Substitutions in an antibody Fv against a Lentzea universal stress protein

The target was a nucleotide-binding universal stress protein of the UspA family from Lentzea: MSDNELRPIVVGVDGSAAGAAAFRWAAAEARRWGCSLDAISVWHMDYGVMTNPRAVASGLDPASMEAENRSVLEAATADAEDADVRRILIEGDAKKLLVEMSRDARMLVVGNRGRGTVSELLLGSVSAYCVHHATCPVVVVKTP

The starting Fv, numbered sequentially along each chain, was: VH: EVTLKESGPALVKPTQTLTLTCTFSGFSSSFNDVYLGWIRQPPGKALEWLANIYVPYLKRYNPSLKNRLTISKDTSKNQVVLTMTNMDPVDTATYYCARVKHKSFDVWGQGTMVTVSS VL: DIQMTQSPSSLSASVGDRVTITCLASEDIYGALAWYQQKPGKAPKLLIYAVSFLQSGVPSRFSGSGSGTDYTLTISSLQPEDFATYYCQQYSDYRLTFGGGTKVEIK

This is the structural model for those sequences.
Amino acid sequence: MSDNELRPIVVGVDGSAAGAAAFRWAAAEARRWGCSLDAISVWHMDYGVMTNPRAVASGLDPASMEAENRSVLEAATADAEDADVRRILIEGDAKKLLVEMSRDARMLVVGNRGRGTVSELLLGSVSAYCVHHATCPVVVVKTP
Amino acid sequence: EVTLKESGPALVKPTQTLTLTCTFSGFSSSFNDVYLGWIRQPPGKALEWLANIYVPYLKRYNPSLKNRLTISKDTSKNQVVLTMTNMDPVDTATYYCARVKHKSFDVWGQGTMVTVSS
Amino acid sequence: DIQMTQSPSSLSASVGDRVTITCLASEDIYGALAWYQQKPGKAPKLLIYAVSFLQSGVPSRFSGSGSGTDYTLTISSLQPEDFATYYCQQYSDYRLTFGGGTKVEIK
């Protein structure tokens, strides 16, 4: 066996329609290869906001934000069927983490847009960064 | 309930490689958030972070020690293993395994004392 | 590395006193700060994360504040069981660093 046959498929998941489409495509692909699927959700905490009492009252505390992001990841990956899915929730910089994980991935699967995308352009900033910097094949899954 | 227990030699000679094992339990299998780190404390001195491991291929090392450290994770044995090469008497410390949550350490093992001497 | 300077290095106080411990970061850490309590012969225990959020089971007499480079742990009414060494820890980047510690002794 080659090392590529043991490597997982990595998919970025953010609760968007594009992220959900990316997950479904990646799950089908992982089943074809017989490899594991690492579904990763990366969230960001603005710790300056955490010292604001109004932000805490609005559920922006670290524990509440982690719980919400965990729920989003669970919901987005619920229809995995028989794919071998690892659900990974990490706080950090999504584009840097995805590129780092690409070094050990069979392929990296991302949607064409993310939740944080403010542009109407075809490709969001995380996906564009991954296309330019990942060290494995990148699949960008499009939604109308 | 999460539990962590460190194991390894109490005495290591200079230049030898230290291998420490953290055995963990109480983690849910439905979510792969078994994130662990190693911290050491020389007698009477401050805490020093060594390494974290999130998934087998996502690791972070203290940059001042990264050439000496290797961290790995064996989920089938519920173990995280830290190796530290070229031990020196200044590396004498209590070594702790801890759970990483939000980049801080919310559950700690009891620690294991490692003495480096001839 | 982001260096964390704690002050004072030690203090003595009476039961009921208000105790303040400070932690100064060498650069802005954006509130990515935790506080730990360590009793002799024991592992550290997380008290506070993200500057001001108390870990479950931590008494309300403990509080944290600060921003930028300056952070403070306060014990509003010192109790006999609060005799310990306290450490701050920054996690604003992947290179986690601890302060030198503050030993609190009860008179």
């Amino acid at each position: 066996m080659s090392d590529n046959e043991l490597r997982p498929i990595v998919v970025g998941v953010d609760g968007s329609a594009a992220g959900a489409a990316a997950f479904r495509w990646a799950a089908a692909e992982a089943r074809r290869w017989g490899c594991s699927l690492d579904a990763i959700s990366v969230w960001h905490m603005d710790y300056g906001v955490m010292t604001n009492p109004r932000a805490v009252a609005s559920g922006l505390d670290p524990a509440s934000m982690e719980a919400e992001n965990r729920s989003v990841l669970e919901a987005a990956t619920a229809d995995a069927e028989d794919a071998d899915v690892r659900r990974i929730l990490i706080e950090g910089d999504a584009k840097k983490l995805l590129v780092e994980m690409s070094r050990d991935a069979r392929m990296l699967v991302v949607g064409n847009r993310g939740r944080g995308t403010v542009s109407e352009l075809l490709l969001g900033s995380v996906s564009a960064y991954c296309v330019h910097h990942a060290t494995c094949p990148v699949v960008v899954v499009k939604t109308p | 309930e999460v539990t962590l227990k460190e194991s390894g030699p109490a005495l290591v000679k200079p230049t030898q490689t230290l291998t420490l094992t953290c055995t963990f339990s109480g983690f849910s299998s439905s979510f792969n958030d078994v994130y662990l780190g190693w911290i050491r404390q020389p007698p009477g001195k401050a805490l020093e972070w060594l390494a974290n491991i999130y998934v087998p291929y996502l690791k972070r090392y203290n940059p001042s020690l990264k050439n000496r450290l290797t961290i790995s994770k064996d989920t089938s044995k519920n173990q995280v293993v830290l190796t530290m090469t070229n031990m020196d008497p200044v590396d004498t410390a209590t070594y702790y395994c801890a759970r990483v949550k939000h980049k801080s350490f919310d559950v700690w093992g009891q620690g294991t004392m490692v003495t480096v001497s001839s | 590395d982001i260096q964390m300077t704690q002050s004072p290095s030690s203090l003595s106080a009476s039961v009921g006193d208000r105790v303040t411990i400070t932690c100064l970061a060498s650069e802005d850490i954006y509130g990515a700060l935790a506080w730990y309590q360590q009793k002799p012969g024991k592992a550290p225990k997380l008290l506070i994360y993200a500057v001001s959020f108390l870990q479950s089971g931590v008494p309300s007499r403990f509080s944290g504040s600060g921003s930028g480079t300056d952070y403070t742990l306060t014990i509003s009414s010192l109790q006999p069981e609060d005799f310990a060494t306290y450490y701050c820890q920054q996690y604003s980047d992947y290179r986690l660093t601890f302060g030198g510690g503050t030993k609190v002794e009860i008179k």

All structures and effects on binding here are a prediction model's presumably reasonable guesses, and none was measured.

The first mutant took the starting Fv as its template and changed VH Tyr57 to Phe, VH Lys101 to Thr and VL Phe53 to Lys. On the target, Tyr57 had hydrogen-bonded to Asp38 and touched Pro8, Met101 and Asp104, Lys101 had grazed Glu66, and Phe53 had covered Met50, Val56, Asp61 and Pro62. The combination was predicted to impair binding severely. No reliable pose emerged, though losing a hydroxyl and putting charge on a largely nonpolar patch were both plausible costs.

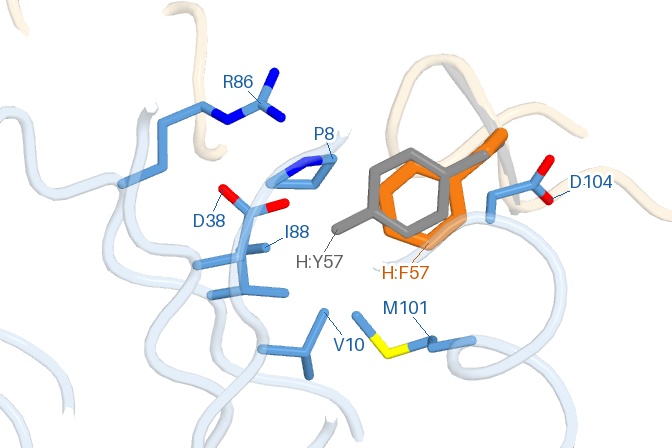
VH Tyr57 (gray) to Phe (orange), overlaid on the template's pose, with target residues including Pro8, Asp38 and Met101 in blue. Throughout, dashed lines are the polar contacts of just the one model drawn; only those that persist from model to model count as bonds in the text.

VL Tyr30, whose backbone had hydrogen-bonded to that of target Gly48, was changed to Ser. This was predicted to improve binding, and the mutant became the template. Serine only brushed target Tyr47 and Gly48, while VH Tyr35 gained contact with target Ile90. The smaller residue may have let the Fv settle differently.

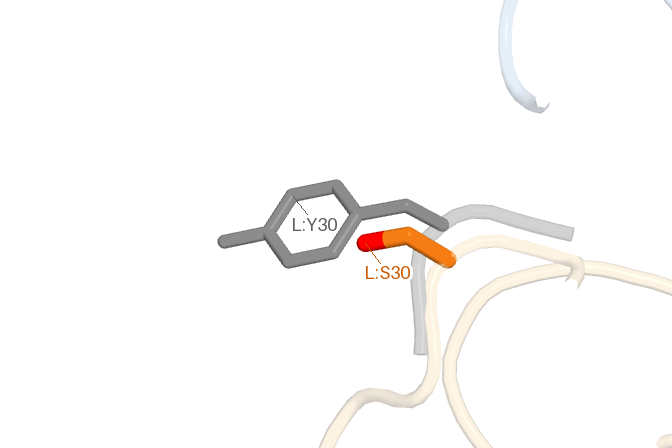
VL Tyr30 to Ser, with no target residue near enough to draw.

Next came VH Ser30 to Ile, VH Arg60 to Ala and VL Ala50 to Phe. Ser30 had grazed target Arg87, Arg60 had formed a salt bridge with target Glu100, and Ala50 had rested on target Tyr47. Together they were predicted to weaken binding. Ile30 reached target Glu74 and Phe50 met target Met45, Tyr47 and Pro62, but the salt bridge vanished and VH Tyr35 and Tyr57 lost packing. Those losses may have outweighed the added nonpolar contact.

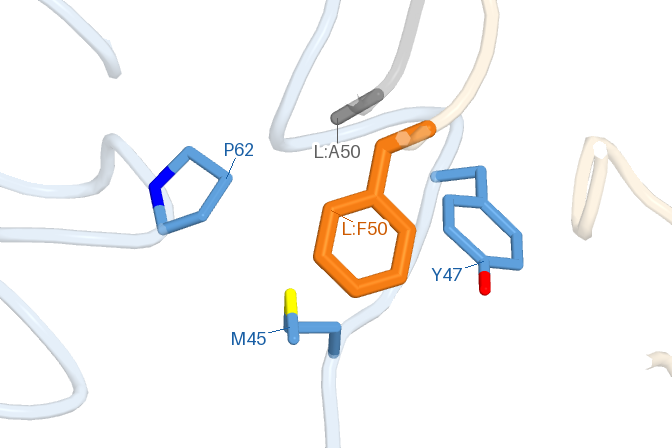
VL Ala50 to Phe, beside target Met45, Tyr47 and Pro62.

Another mutant combined VH Ser30 to Arg, VL Ser30 back to Tyr and VL Tyr49 to Phe. The VH serine had lain near target Arg87, the VL serine near target Tyr47 and Gly48, and Tyr49 against target Pro62. The set was predicted to impair binding. Phe49 kept its contact and Tyr30 regained its backbone bond, while Arg30 sat close to target Arg87. Charge repulsion and reversal of the earlier gain could both have contributed.

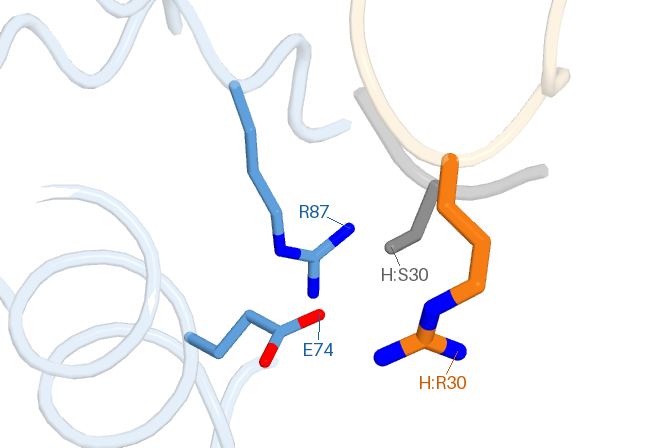
VH Ser30 to Arg, near target Glu74 and Arg87.

VH Arg60 to His altered the salt-bridge partner of target Glu100. Predicted binding stayed about the same, and the template was kept. Histidine hydrogen-bonded to the same glutamate, while VH Tyr54 and Leu58 gained packing on target Ile90 and Met101, respectively, perhaps making up for the lost ion pair.

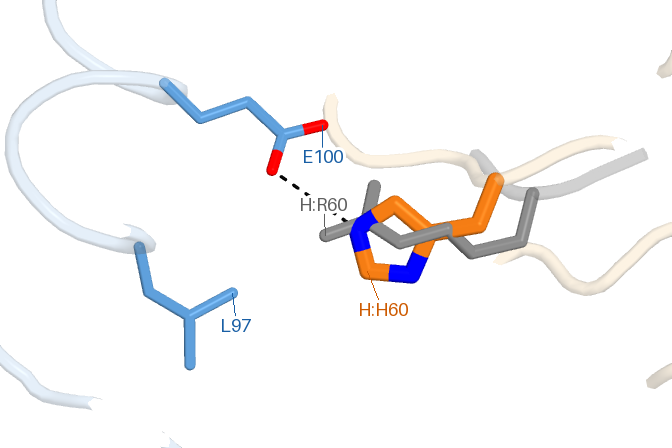
VH Arg60 to His, with target Leu97 and Glu100.

VH Ser30 to Asp, VH Phe31 to Tyr and VL Phe53 to Asp were tried together. On the target, Ser30 had bordered Arg87, Phe31 had lain against Arg70, Leu73, Glu74 and Arg87, and Phe53 had covered the patch around Met50 and Pro62. These substitutions were predicted to weaken binding greatly. Without a dependable pose the cause stayed uncertain, but VL Phe53 had again given way to a charge, this time one that target Asp61 might repel.

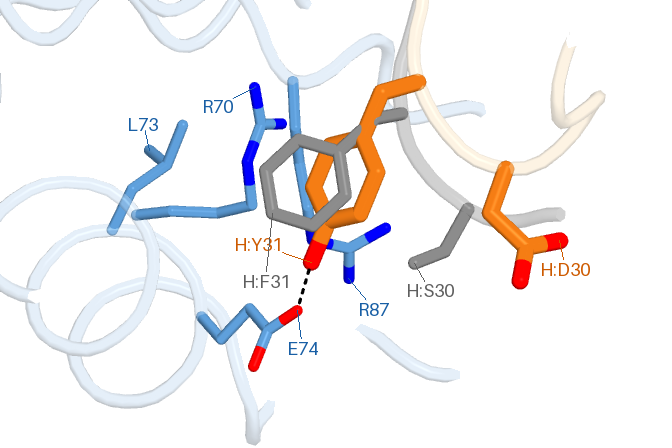
VH Phe31 to Tyr and Ser30 to Asp, with target Arg70, Leu73, Glu74 and Arg87.

VH Tyr57 to Gln replaced the ring that touched target Pro8, Met101 and Asp104 and the hydroxyl bonded to target Asp38. Little change in binding was predicted, so the template stood. Glutamine merely skimmed target Glu100 and Met101, suggesting that the tyrosine's contacts were dispensable.

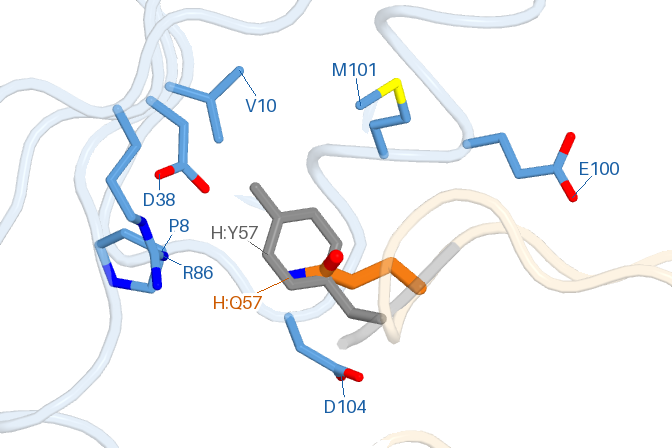
VH Tyr57 to Gln, among target Pro8, Asp38, Glu100, Met101 and Asp104.

The same VH Tyr57, with its bond to target Asp38 and its surrounding packing, was then changed to Trp. This alone was predicted to impair binding sharply, and no trustworthy pose was found. Since glutamine had been tolerated, the bulk of the indole seemed a likelier cause than the missing hydroxyl.

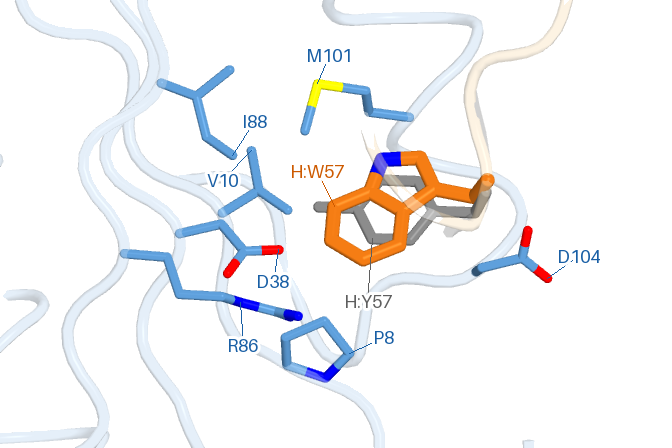
VH Tyr57 to Trp, among target Pro8, Val10, Asp38, Ile88 and Met101.

VH Tyr57 to Trp was also combined with VH Phe31 to Lys and VL Gly31 to Phe. Tyr57 had bonded to target Asp38, Phe31 had packed around target Leu73, and Gly31 had grazed target Tyr47. The mutant was predicted to weaken binding markedly. Trp57 did find contacts here, including target Pro8, Arg86 and Met101, and the new VL Phe31 met target Tyr47, Gly48 and Thr51. However, VH Lys31 scarcely reached target Val85 and Arg87, and VH Asn32 and VL Ala32 lost packing. The larger rings may have fitted only at the expense of contacts elsewhere.

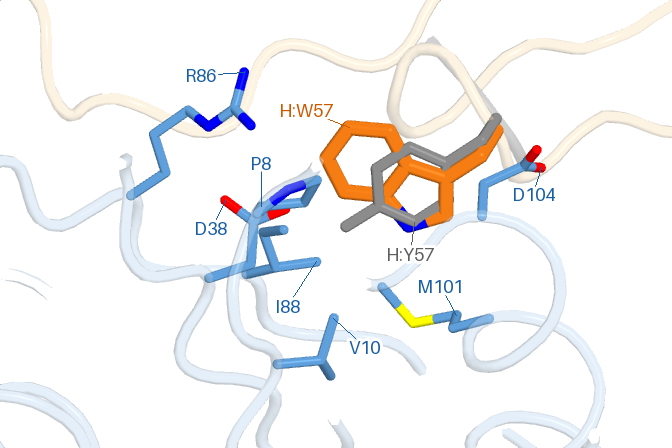
VH Tyr57 to Trp, with target Pro8, Asp38, Arg86, Met101 and Asp104.

VH Lys103 to Glu reversed a charge in marginal contact with target Glu91. Binding was predicted to be essentially unaffected, and the substitution was not kept. Glutamate made no steady contact and VH Asn32 lost its packing on target Arg86. The lysine apparently contributed little in this template.

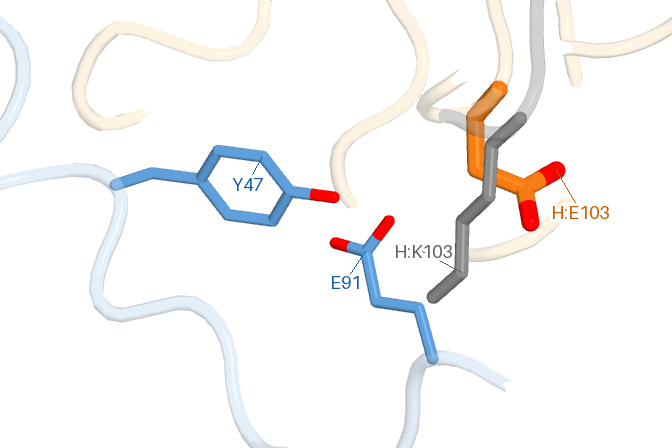
VH Lys103 to Glu, near target Tyr47 and Glu91.

The next mutant carried Ser30 to Leu, Tyr54 to Ile and His102 to Phe, all in VH. On the target, Ser30 and Tyr54 had only grazed Arg87 and Ile90, respectively, while His102 had touched Trp43, Pro62 and Glu66 and hydrogen-bonded to that glutamate. The trio was predicted to strengthen binding and became the template. Leu30 lay against target Glu74 and Arg87, and Ile54 took over from VH Tyr35 on target Ile90. Phe102 lost the hydrogen bond but kept the packing and extended it to target Met45 and Ala63. Better nonpolar fit probably helped, although no single substitution could be credited.

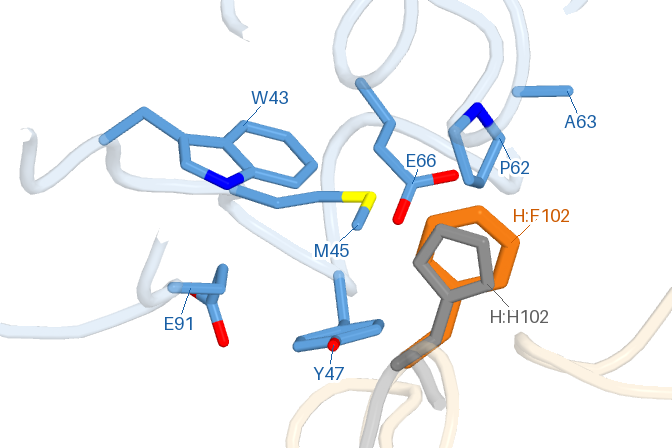
VH His102 to Phe, among target Trp43, Met45, Pro62, Ala63 and Glu66.

VH Phe102, in contact with target Trp43, Met45, Pro62, Ala63 and Glu66, was changed to Met. Predicted binding hardly moved, and phenylalanine stayed. Methionine held on to target Trp43, Pro62 and Glu66, so a flexible hydrophobic side chain seemed able to stand in for the ring.

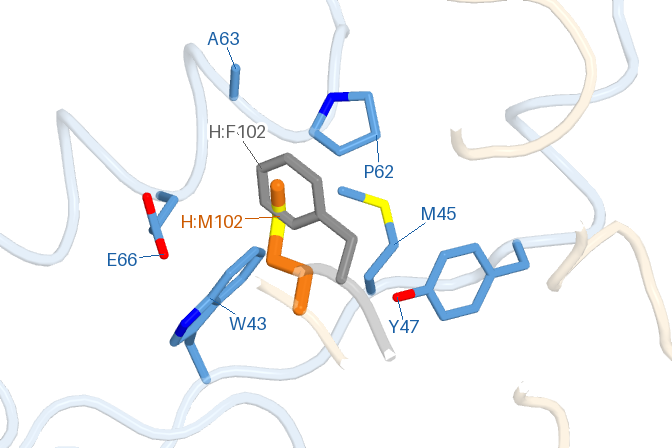
VH Phe102 to Met, with target Trp43, Met45, Pro62 and Glu66.

VL Ser52 to Asn changed a residue that lightly touched target Met50. It was predicted to leave binding much as it was and was not carried forward. Asparagine only brushed target Met50 and Thr51, consistent with a peripheral position, while VH Tyr57 lost contact with target Pro8.

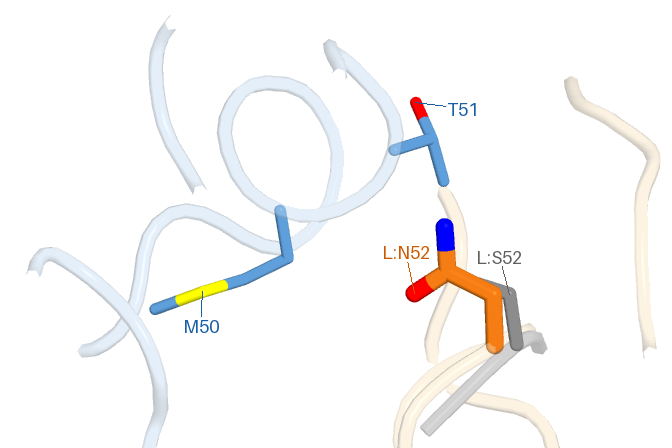
VL Ser52 to Asn, beside target Met50 and Thr51.

VL Ala32, which had rested against target Tyr47, was changed to Ser. The substitution was predicted to improve binding and entered the template. Serine made only slight contact with that tyrosine, which now packed against VH Lys103. Meanwhile VH Tyr57, VH Phe102 and VL Phe53 lost target Pro8, Met45 and Val56, respectively. A rearrangement around target Tyr47 may have helped, but the contacts did not clearly explain the gain.

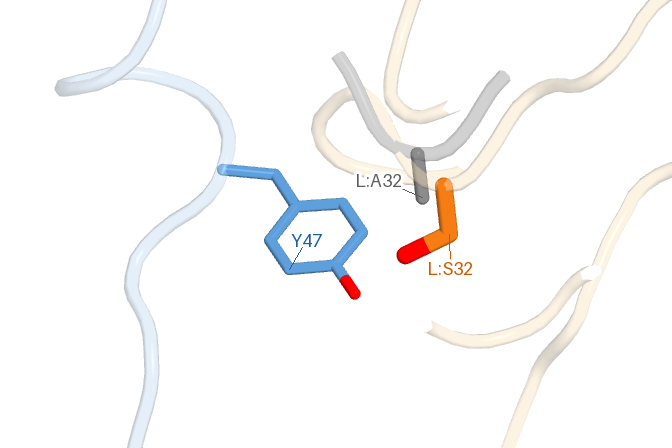
VL Ala32 to Ser, beside target Tyr47.

Leu30 to Val, Lys101 to Leu and Phe102 to Asn were then combined in VH. On the target, Leu30 had touched Glu74 and Arg87, and Lys101 had by now formed a salt bridge with Glu66. Phe102 had covered target Trp43, Pro62, Ala63 and Glu66, with a backbone hydrogen bond to Tyr47. The mutant was predicted to impair binding heavily. Val30 kept only target Glu74, Leu101 had no stable partner, and Asn102 just grazed target Trp43 and Glu91. VH Lys103 also lost its packing on target Tyr47. Removing the salt bridge and the adjacent hydrophobic ring probably loosened the hold of CDR-H3.

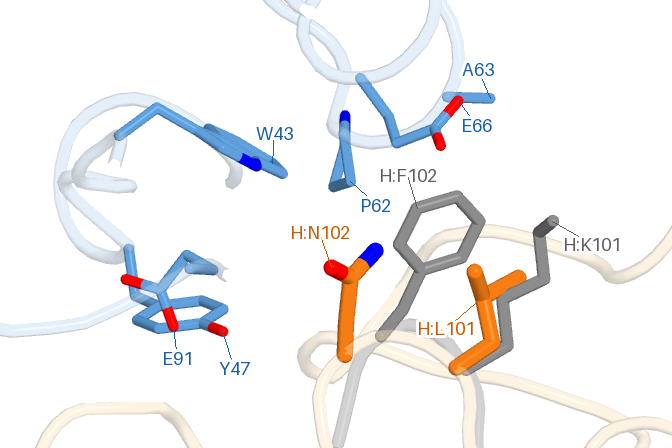
VH Phe102 to Asn and Lys101 to Leu, with target Trp43, Tyr47, Pro62, Glu66 and Glu91.

The best design carried VH Ser30 to Leu, Tyr54 to Ile and His102 to Phe, with VL Tyr30 to Ser and Ala32 to Ser. It had a confidently modelled interface and was predicted to bind far better than the starting Fv: VH: EVTLKESGPALVKPTQTLTLTCTFSGFSSLFNDVYLGWIRQPPGKALEWLANIIVPYLKRYNPSLKNRLTISKDTSKNQVVLTMTNMDPVDTATYYCARVKFKSFDVWGQGTMVTVSS VL: DIQMTQSPSSLSASVGDRVTITCLASEDISGSLAWYQQKPGKAPKLLIYAVSFLQSGVPSRFSGSGSGTDYTLTISSLQPEDFATYYCQQYSDYRLTFGGGTKVEIK

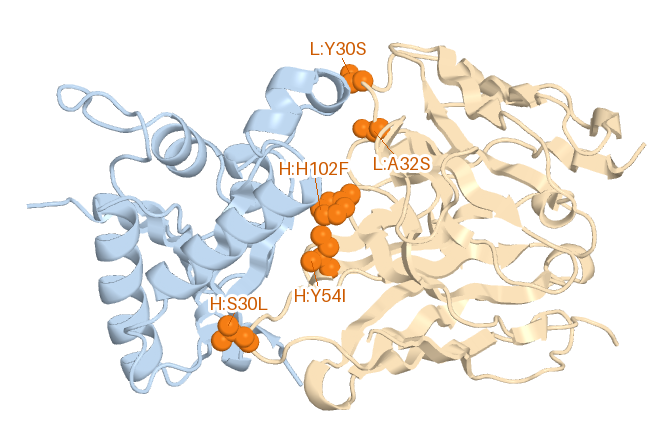
The final complex, with the target pale blue, the Fv pale orange and the substituted side chains as orange spheres.

The predictions favored hydrophobic side chains on several target patches: Phe or Met at VH 102 against Trp43 and Pro62, Ile at VH 54 on Ile90, Leu and Phe at VH 30 and 31 around Leu73, Glu74 and Arg87, and Phe at VL 53 over Met50 and Pro62. Most of that evidence came from combined substitutions. In the best model, VH Asp33, Arg60, Lys101 and Lys103 formed salt bridges with target Arg70, Glu100, Glu66 and Glu91, respectively. VH Asn32 and Asp33 bonded to the backbone of target Arg87 and Leu89, and VL Tyr94 lay on target Ile90 and Leu97. Serine was preferred at VL 30 and 32, near target Tyr47, while VH 57 tolerated Gln and VH 60 tolerated His. The clearest thing to avoid was Trp at VH 57. Less certainly, the predictions also disfavored a charge at VL 53, Lys at VH 31, Arg at VH 30, Asn at VH 102, and nonpolar replacements for VH Arg60 or Lys101.